Side-chain swaps in a nanobody against a DUF1934 protein

The target is a DUF1934 domain-containing protein from Cetobacterium.

Target sequence: MAKIIINSTDSFGENISQKMIAKKVIENDVTIFTYDNKYGKGEIRISPYSTEILKFGEIQSKLLIKPEVKTNFIYKTSYFNKNFTVLCKKYVYSENKLTIAYVIYDNNIEINQLEIEIIEVQ

Starting nanobody, numbered sequentially along the chain: EVQLVESGGGLVQPGGSLTLSCAASGFISRSYDTAWYRQAPGKKRELVAGIFLGTITGYMDSVKGRFTISRDNAKNSVYLQMNSLRAEDTAVYYCAAGRNVPFFQFYWGQGTLVTVSS

This is the structural model for those sequences.
């Protein structure tokens, strides 16, 4: 089990810091954190060149972040499914820390910008 | 920490209307997902309506055209207007809000009871 800290800010001035315990698995160059806690169940897949973030439950989501290319944020509930465009602005990968910044669009309309830090506590 | 408090539930006849309110005690960013869930006795909690990523509304099929979710940022509040109520709408209704960062705290209210009966 690993302890991770997730810090995030958005374009509306929200700042969040979350601490969680996750199961850590490394497959090839991909680090996989899996968690199931009082706020939900999810998975973070991190590599030097992409991050995939999955949320499970009644609200499901899949966020794919890759530097220098447009990707998708899929948001799904029991009653609808929505696909957003994601543009990665910053991707800084190191052994125990990932910093990413990205913008989310709905049909070419910017709806939010986020910067997040994922830190594995040693 | 955000606290959510629902109000507006009660007893109403079929075909009637109710407005549910959800007041938040902390700042709720425009980008928050906000939603109404309901749980009838002996059933699983289900998503009724939501405002997602600050702009996108969604409704379960059985309430489309009858229920309207709305948000008043100045009052830090979320509403569910329920019209043409049916017996199957009887449930405890919960307000929920969560930040759209991938690992959210999803905050829940205590619930407000809606009973639709003759």
């Amino acid at each position: 089990m690993a302890k991770i800290i997730i810090n995030s800010t958005d374009s509306f001035g929200e700042n969040i810091s979350q601490k969680m315990i996750a199961k850590k698995v490394i497959e090839n160059d991909v680090t996989i954190f899996t968690y199931d806690n009082k706020y939900g169940k999810g998975e973070i897949r991190i590599s030097p060149y992409s991050t995939e973030i999955l949320k499970f439950g009644e609200i499901q989501s899949k966020l794919l972040i890759k530097p220098e290319v447009k990707t998708n944020f899929i948001y799904k509930t029991s009653y609808f499914n929505k696909n957003f465009t994601v543009l990665c602005k910053k991707y800084v990968y190191s052994e125990n820390k990932l910093t990413i910044a990205y913008v989310i669009y709905d049909n070419n309309i910017e709806i939010n910008q986020l910067e997040i830090e994922i830190i594995e506590v040693q | 920490e955000v606290q959510l408090v629902e109000s507006g539930g009660g007893l109403v006849q079929p075909g009637g209307s109710l407005t549910l309110s959800c007041a938040a005690s902390g700042f709720i960013s425009r980008s928050y997902d906000t939603a109404w869930y309901r749980q009838a006795p002996g059933k699983k909690r289900e998503l009724v309506a939501g405002i997602f990523l600050g702009t996108i509304t969604g409704y379960m099929d059985s309430v489309k055209g009858r229920f309207t979710i709305s948000r008043d940022n100045a009052k830090n509040s979320v509403y569910l207007q329920m019209n043409s109520l049916r017996a199957e709408d009887t449930a405890v209704y919960y307000c929920a809000a969560g930040r759209n960062v991938p690992f959210f705290q999803f905050y829940w209210g205590q619930g407000t009871l809606v009973t639709v009966s003759s």

All structures here are computed, and the effect of each swap is inferred from those predictions rather than measured.

1. Ser31Asn + Phe106Met leaves predicted affinity about the same. In the binder's CDR1, Ser31 hydrogen-bonds to target Asp10 and Asn112; asparagine trades these for a bond to the backbone of target Ile111 and still rests against Phe12. In CDR3, methionine gives up the contact Phe106 makes with target Ile59. Neither original arrangement seems essential, and the starting sequence remains the working design.

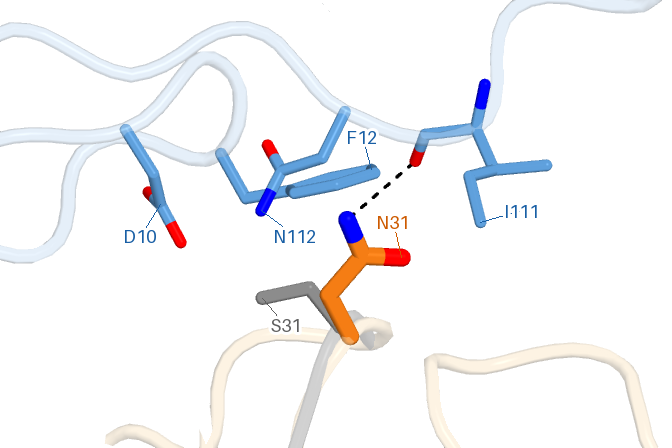
Ser31Asn, with the old side chain in gray, the new one in orange, and target Asp10, Phe12, Ile111 and Asn112 in blue. Throughout, dashed lines are the polar contacts of just the one model drawn; the description keeps to bonds found in a majority of the models.

2. With Phe52Trp + Leu53Ala + Pro102Phe + Phe106Met, predicted affinity decreases. In CDR2, Phe52 normally lies against target Ile59, Tyr75, Thr77 and Phe80, and Leu53 against target Phe73 and Phe84. In CDR3, Pro102 grazes target Ile53 and Tyr102, while Phe106 meets Ile59. The mutant cannot be placed reliably, so its contacts are unknown. Resizing several hydrophobic side chains at once may spoil their fit.

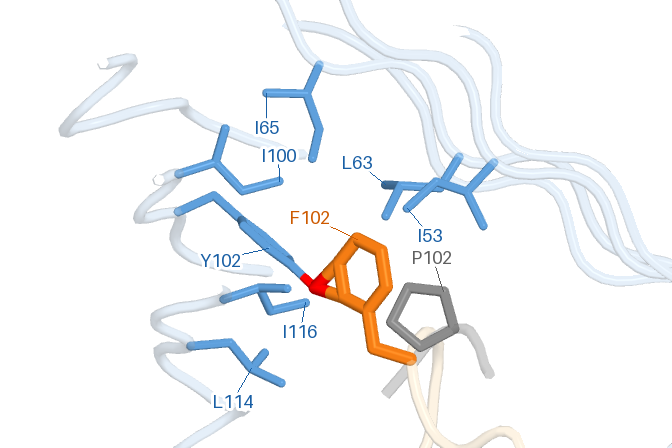
Pro102Phe, shown with target residues including Ile53, Leu63, Tyr102 and Ile116.

3. Ser31Asp + Phe104Ile makes little difference to predicted affinity. Asp31 keeps the hydrogen bond to target Asn112 but puts a negative charge beside target Asp10. In CDR3, Phe104 only brushes target Tyr39 and Lys55, whereas isoleucine settles against Ile6, Met20 and Tyr35. Better hydrophobic packing may offset the repulsion, or both effects may be small. Neither swap is kept.

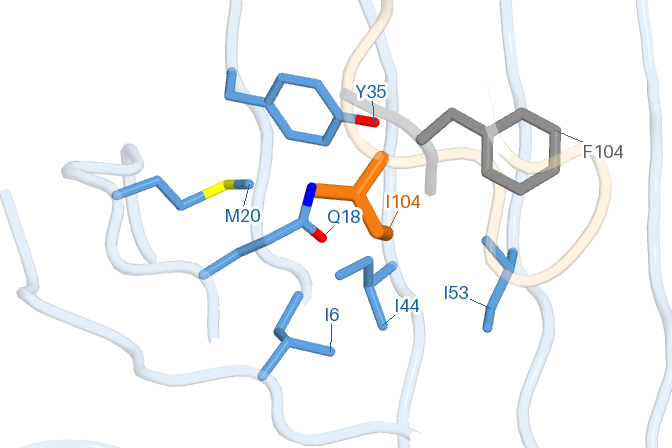
Phe104Ile near target Ile6, Met20 and Tyr35, with the old binder laid onto the new pose.

4. Ser29Pro + Phe52Tyr decreases predicted affinity. Ser29 in CDR1 ordinarily touches target Glu14, and Phe52 sits in the largely hydrophobic patch around target Tyr75 and Phe80. Proline restricts the backbone, and tyrosine adds a hydroxyl that needs room and a polar partner. Either could hurt, but the mutant's placement is too uncertain to tell.

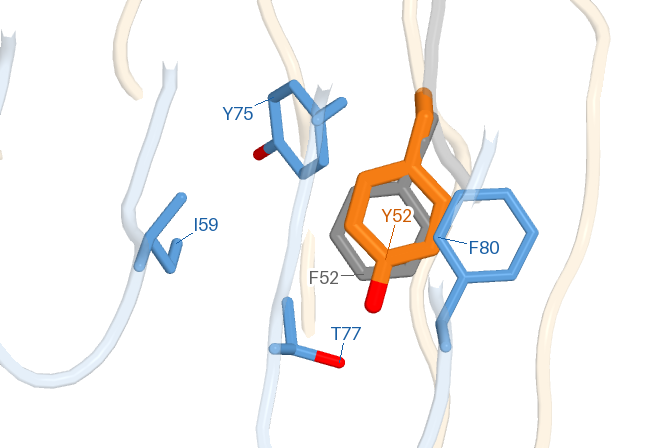
Phe52Tyr with target Ile59, Tyr75, Thr77 and Phe80.

5. With Tyr32Ser + Phe106Tyr, predicted affinity increases, and this mutant becomes the working design. Tyr32 in CDR1 lies against target Glu14 and hydrogen-bonds to it, while serine makes no lasting contact. Tyr106 rests on target Ile59 just as phenylalanine does. These contacts do not explain the gain, although they suggest that the binder can spare Tyr32.

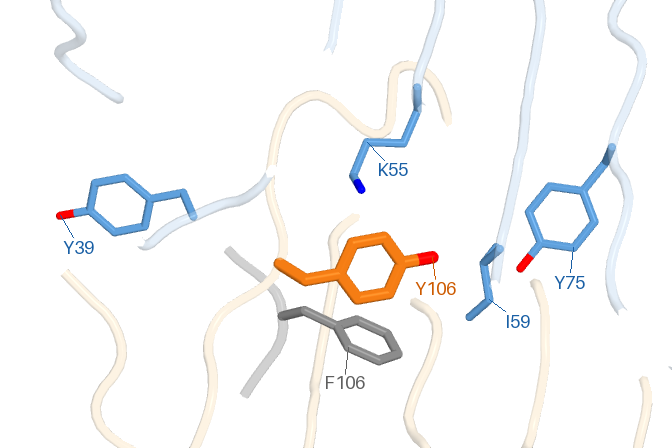
Phe106Tyr beside target Tyr39, Lys55, Ile59 and Tyr75.

6. Asn100Leu + Gln105Ala, both in CDR3, brings a decrease in predicted affinity. Asn100 has no steady partner, and leucine reaches target Tyr75. Alanine still touches target Tyr39 but cannot make Gln105's hydrogen bond to target Gln18. Binder Arg99 also loses its salt bridge to target Asp10, so the new hydrophobic contact may not repay the polar losses.

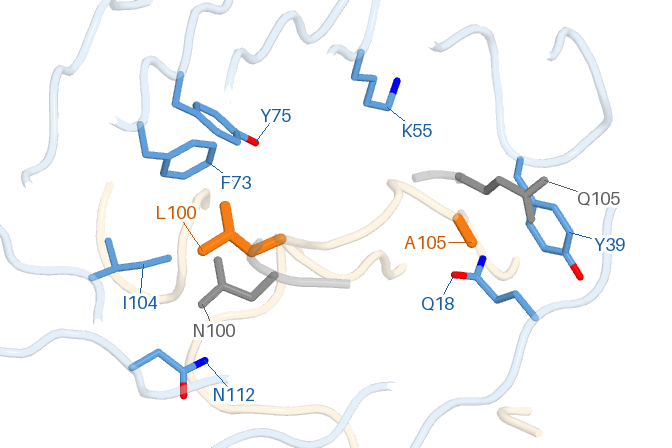
Gln105Ala and Asn100Leu, with target residues including Gln18, Tyr39 and Tyr75.

7. For Gly58Pro + Asn100Pro, predicted affinity decreases. Position 58 in CDR2 only skims target Tyr79 with either residue. Pro100 gains contact with target Tyr75, and binder Phe103 with target Gln18, but binder Phe52 loses target Thr77. The two prolines may constrain the backbone unfavorably, since the contacts alone offer little explanation.

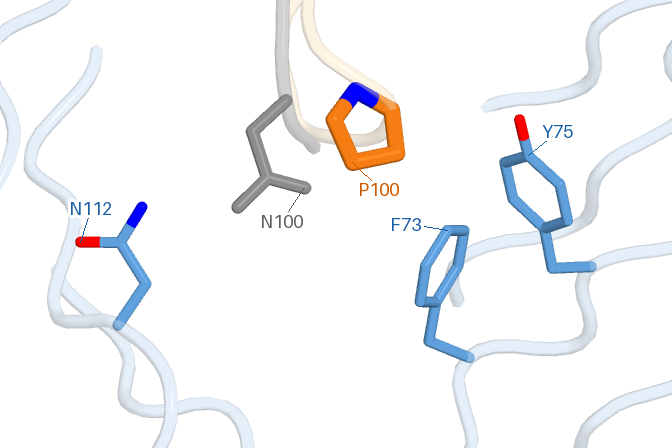
Asn100Pro near target Phe73, Tyr75 and Asn112.

8. Leu53Tyr + Tyr106Trp produces a large decrease in predicted affinity. Leu53 fits among target Phe73, Tyr75 and Phe84; tyrosine keeps both phenylalanines but exchanges Tyr75 for Ile111. Trp106 still meets target Ile59, and binder Arg99 gains packing against target Asp10. Such modest changes hardly account for the drop. One or both larger rings may fit poorly.

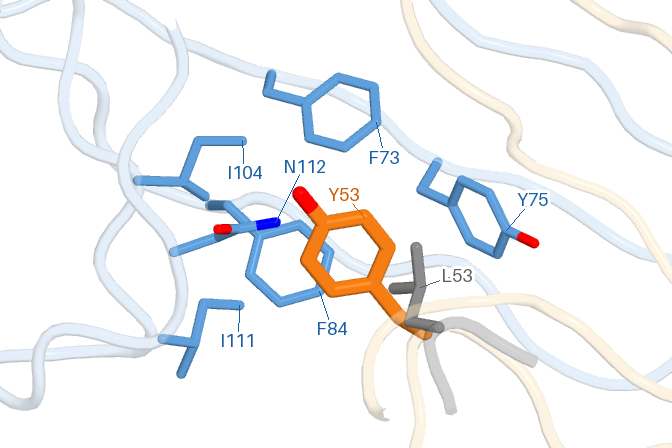
Leu53Tyr among target residues including Phe73, Tyr75, Phe84 and Ile111.

9. The CDR1 pair Phe27Arg + Ser29Asp decreases predicted affinity. Arg27 keeps phenylalanine's contact with target Glu14 and adds a salt bridge to it. Asp29, however, replaces serine's hydrogen bond to target Asp10 with two neighboring negative charges. That repulsion plausibly outweighs both the salt bridge and the new contacts of binder Phe103 and Phe104 with target Ile16 and Tyr35.

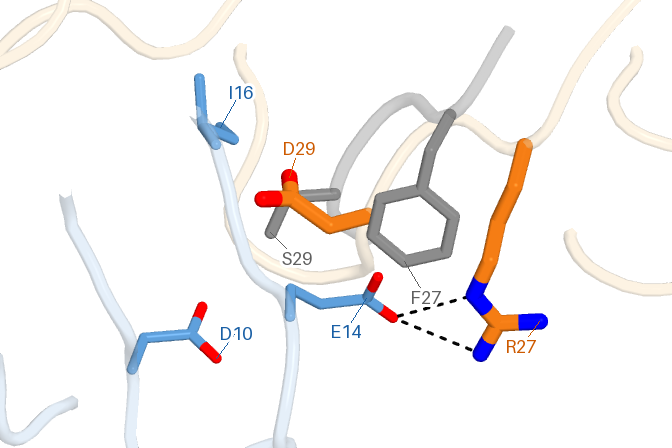
Ser29Asp and Phe27Arg with target Asp10, Glu14 and Ile16.

10. Gly58Ala + Gly98Ala + Val101Thr + Gln105Asp increases predicted affinity, and all four swaps enter the working design. With its added methyl, Ala58 lies against target Tyr79 and Phe80. In CDR3, position 98 still has no steady contact, and Thr101 leaves valine's partners, target Phe73 and Tyr102, to graze Ser8, Ile16, Lys55 and Leu114. Asp105 gives up the bond to target Gln18 and pairs backbone to backbone with Tyr39. Elsewhere, framework Arg45 gains a salt bridge to target Glu58, and binder Asn100 hydrogen-bonds to target Asp10 and Glu14, while Arg99 loses its bridge to Asp10. The gain may reflect a reseated CDR3 as well as new packing, so no single swap earns the credit.

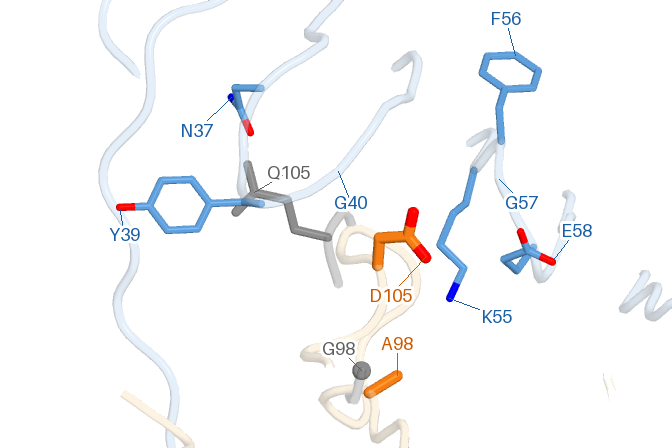
Gln105Asp and Gly98Ala, with target residues including Tyr39, Lys55 and Glu58.

11. With Ser31Phe + Ala58Arg, predicted affinity decreases. Phe31 loses serine's hydrogen bond to target Asp10 and its contact with Phe12, and finds no replacement. Arg58 keeps target Phe80 but loses Tyr79. Binder Arg30 gains a salt bridge to target Glu14, while binder Phe27 and Asn100 lose their contacts with it. Both swapped sites may be better suited to compact side chains.

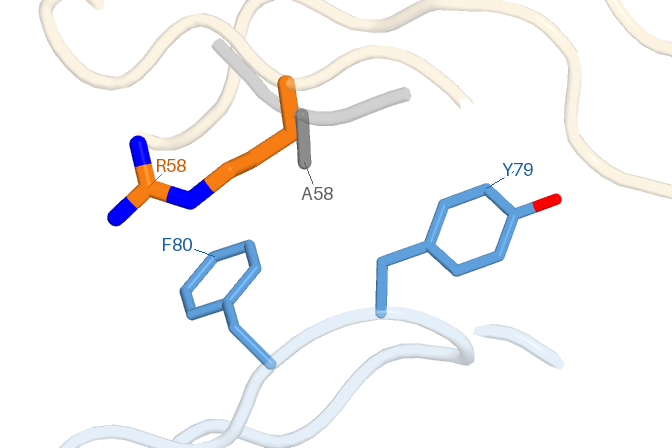
Ala58Arg beside target Tyr79 and Phe80.

12. Thr55Gly + Thr57Ile gives an increase in predicted affinity and is carried into the working design. Neither CDR2 position makes a persistent target contact before or after. The change appears at nearby Leu53, which gains a backbone hydrogen bond to target Tyr75 and packing against Ile111. The effect is probably indirect, perhaps because glycine's flexibility lets the loop seat better.

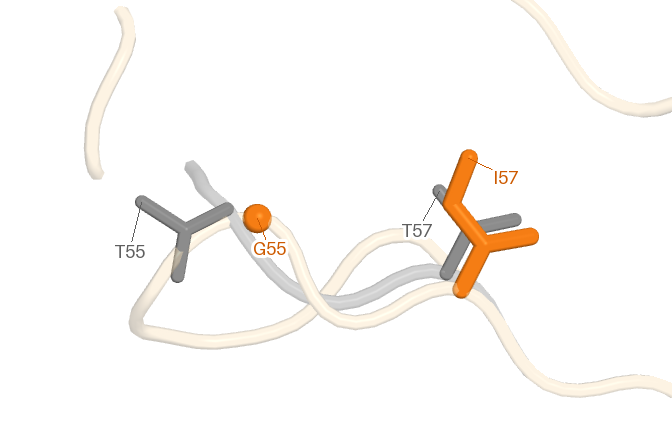
Thr55Gly and Thr57Ile, with no target residue close enough to be drawn.

13. For Arg30Tyr + Tyr59Ser + Asn100Leu + Phe103Pro, predicted affinity is essentially unchanged, and the working design stays. Tyr30 loses arginine's contact with target Phe12, and CDR2 position 59 still only skims target Tyr79. Leu100 trades hydrogen bonds to target Asp10 and Glu14 for contact with Tyr75. Phe103 sits among target Ile6, Ile44, Ile53, Ile116 and Ile118; proline meets Ile6 and Met20, and the backbone bond moves from target Tyr35 to Lys55. The binder shifts, losing three more hydrogen bonds but gaining backbone bonds to target Glu14 and Tyr79 and packing against Phe80, which may compensate.

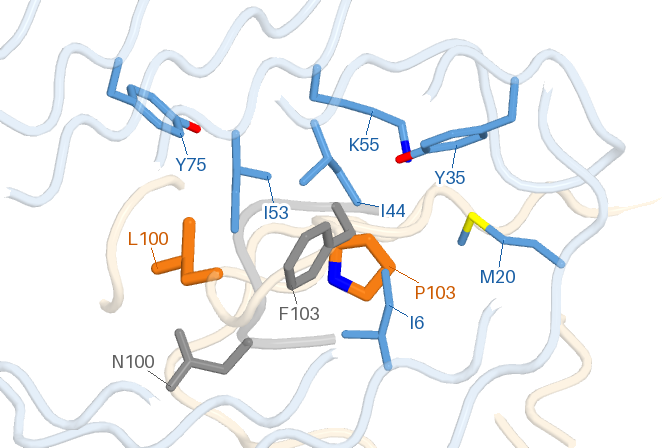
Phe103Pro and Asn100Leu, with target residues including Ile6, Met20, Lys55 and Tyr75.

14. Ser29Pro + Phe52Tyr + Ala58Gly + Asp105Gln decreases predicted affinity. Pro29 loses target Asp10 and Glu14, and neighboring Phe27 comes away from target Gly13 and Glu14. Tyr52 loses target Ile59, and Gly58 gives up target Tyr79 and Phe80. Gln105 keeps the backbone pairing with target Tyr39 and adds packing and hydrogen bonds around target Phe56, but apparently cannot make up for the losses in CDR1 and CDR2.

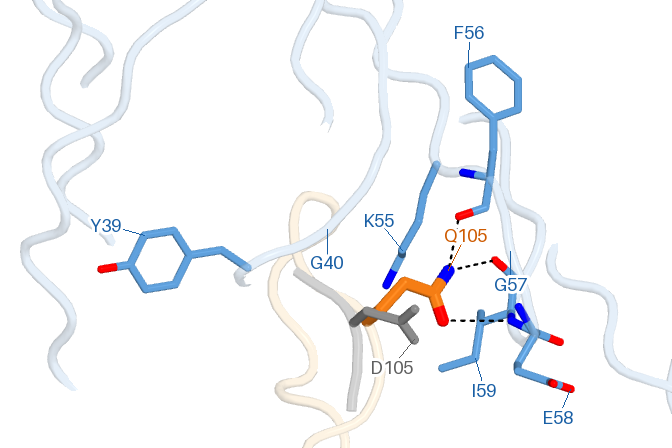
Asp105Gln with target Tyr39, Gly40 and the stretch from Lys55 to Ile59.

15. With Arg30Tyr + Gly54Leu + Arg99Leu + Phe103Tyr, predicted affinity decreases sharply. No dependable placement emerges, so only the old contacts offer clues. Arg30 rests on target Phe12, and Gly54 in CDR2 grazes target Ile111. Leucine cannot replace the salt bridge from Arg99 in CDR3 to target Glu14, and Tyr103 would bring a hydroxyl into the target's isoleucine cluster. Any of the four swaps could contribute.

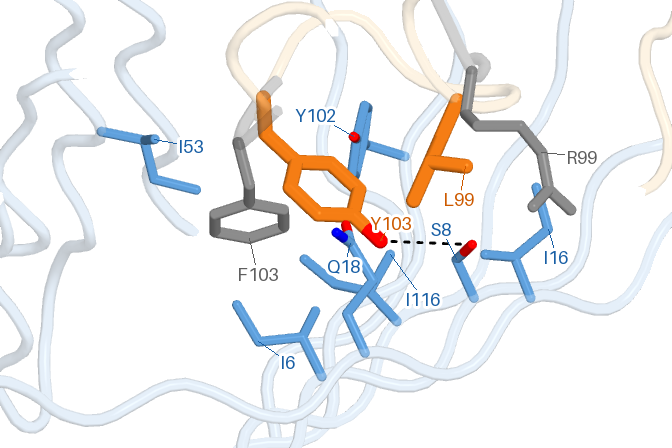
Phe103Tyr and Arg99Leu, with target residues including Ile6, Ile16, Ile53 and Ile116.

16. Ser29Gly + Thr101Val + Phe103Thr + Asp105Asn leads to a decrease in predicted affinity. Gly29 loses the hydrogen bond to target Asp10, as does binder Asn100. Thr103 gains a bond to target Gln18 but keeps only Ile6 and Ile44 of the isoleucine cluster. Val101 sits more firmly against target Ser8 and Ile16, and Asn105 adds a bond to the backbone of target Phe56. These gains seem too small to cover the losses, which include binder Leu53's backbone bond to target Tyr75.

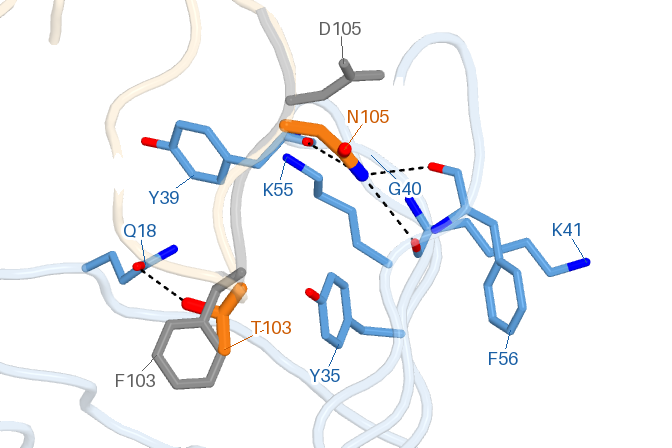
Phe103Thr and Asp105Asn, with target residues including Gln18, Tyr35, Tyr39 and Phe56.

The best design overall is mutant 12, which carries Tyr32Ser + Thr55Gly + Thr57Ile + Gly58Ala + Gly98Ala + Val101Thr + Gln105Asp + Phe106Tyr. Its predicted affinity is far above that of the starting nanobody, and its interface is modelled with confidence.

Final sequence: EVQLVESGGGLVQPGGSLTLSCAASGFISRSSDTAWYRQAPGKKRELVAGIFLGGIIAYMDSVKGRFTISRDNAKNSVYLQMNSLRAEDTAVYYCAAARNTPFFDYYWGQGTLVTVSS

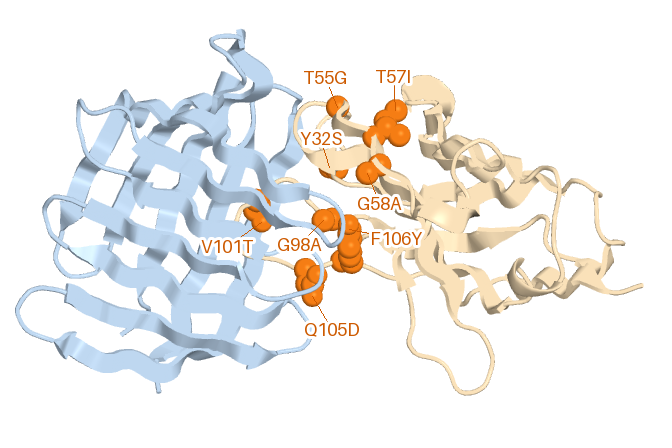
The whole final complex, with the target pale blue, the binder pale orange and the side chains that differ from the start as orange spheres.

The predictions favor a binder that covers two hydrophobic patches and offers polar partners to the acidic residues beside them, although every preference is inferred from grouped swaps. The target's aromatic patch of Phe73, Tyr75, Tyr79, Phe80 and Phe84 suits binder Phe52, Leu53 and a small Ala58, supported by framework Leu47 and Met60, with Gly55 and Ile57 in the loop. The target's isoleucine-rich strands take the nonpolar CDR3 residues Pro102, Phe103 and Phe104, though proline at 103 and isoleucine at 104 are each tolerated in one combination. Nearby, binder Asp105 pairs with the backbone of target Tyr39, and Tyr106 covers target Ile59.

Around target Asp10 and Glu14, the predictions favor hydrogen-bonding side chains at binder Ser29 and Asn100, a positive charge at Arg99 and a small polar residue at 31. Target Glu58 is met by framework Tyr37 and Arg45. The predictions disfavor combinations that enlarge binder positions 52 or 53, replace Ser29 with proline, glycine or aspartate, put proline or arginine at 58, or bring a hydroxyl to 103.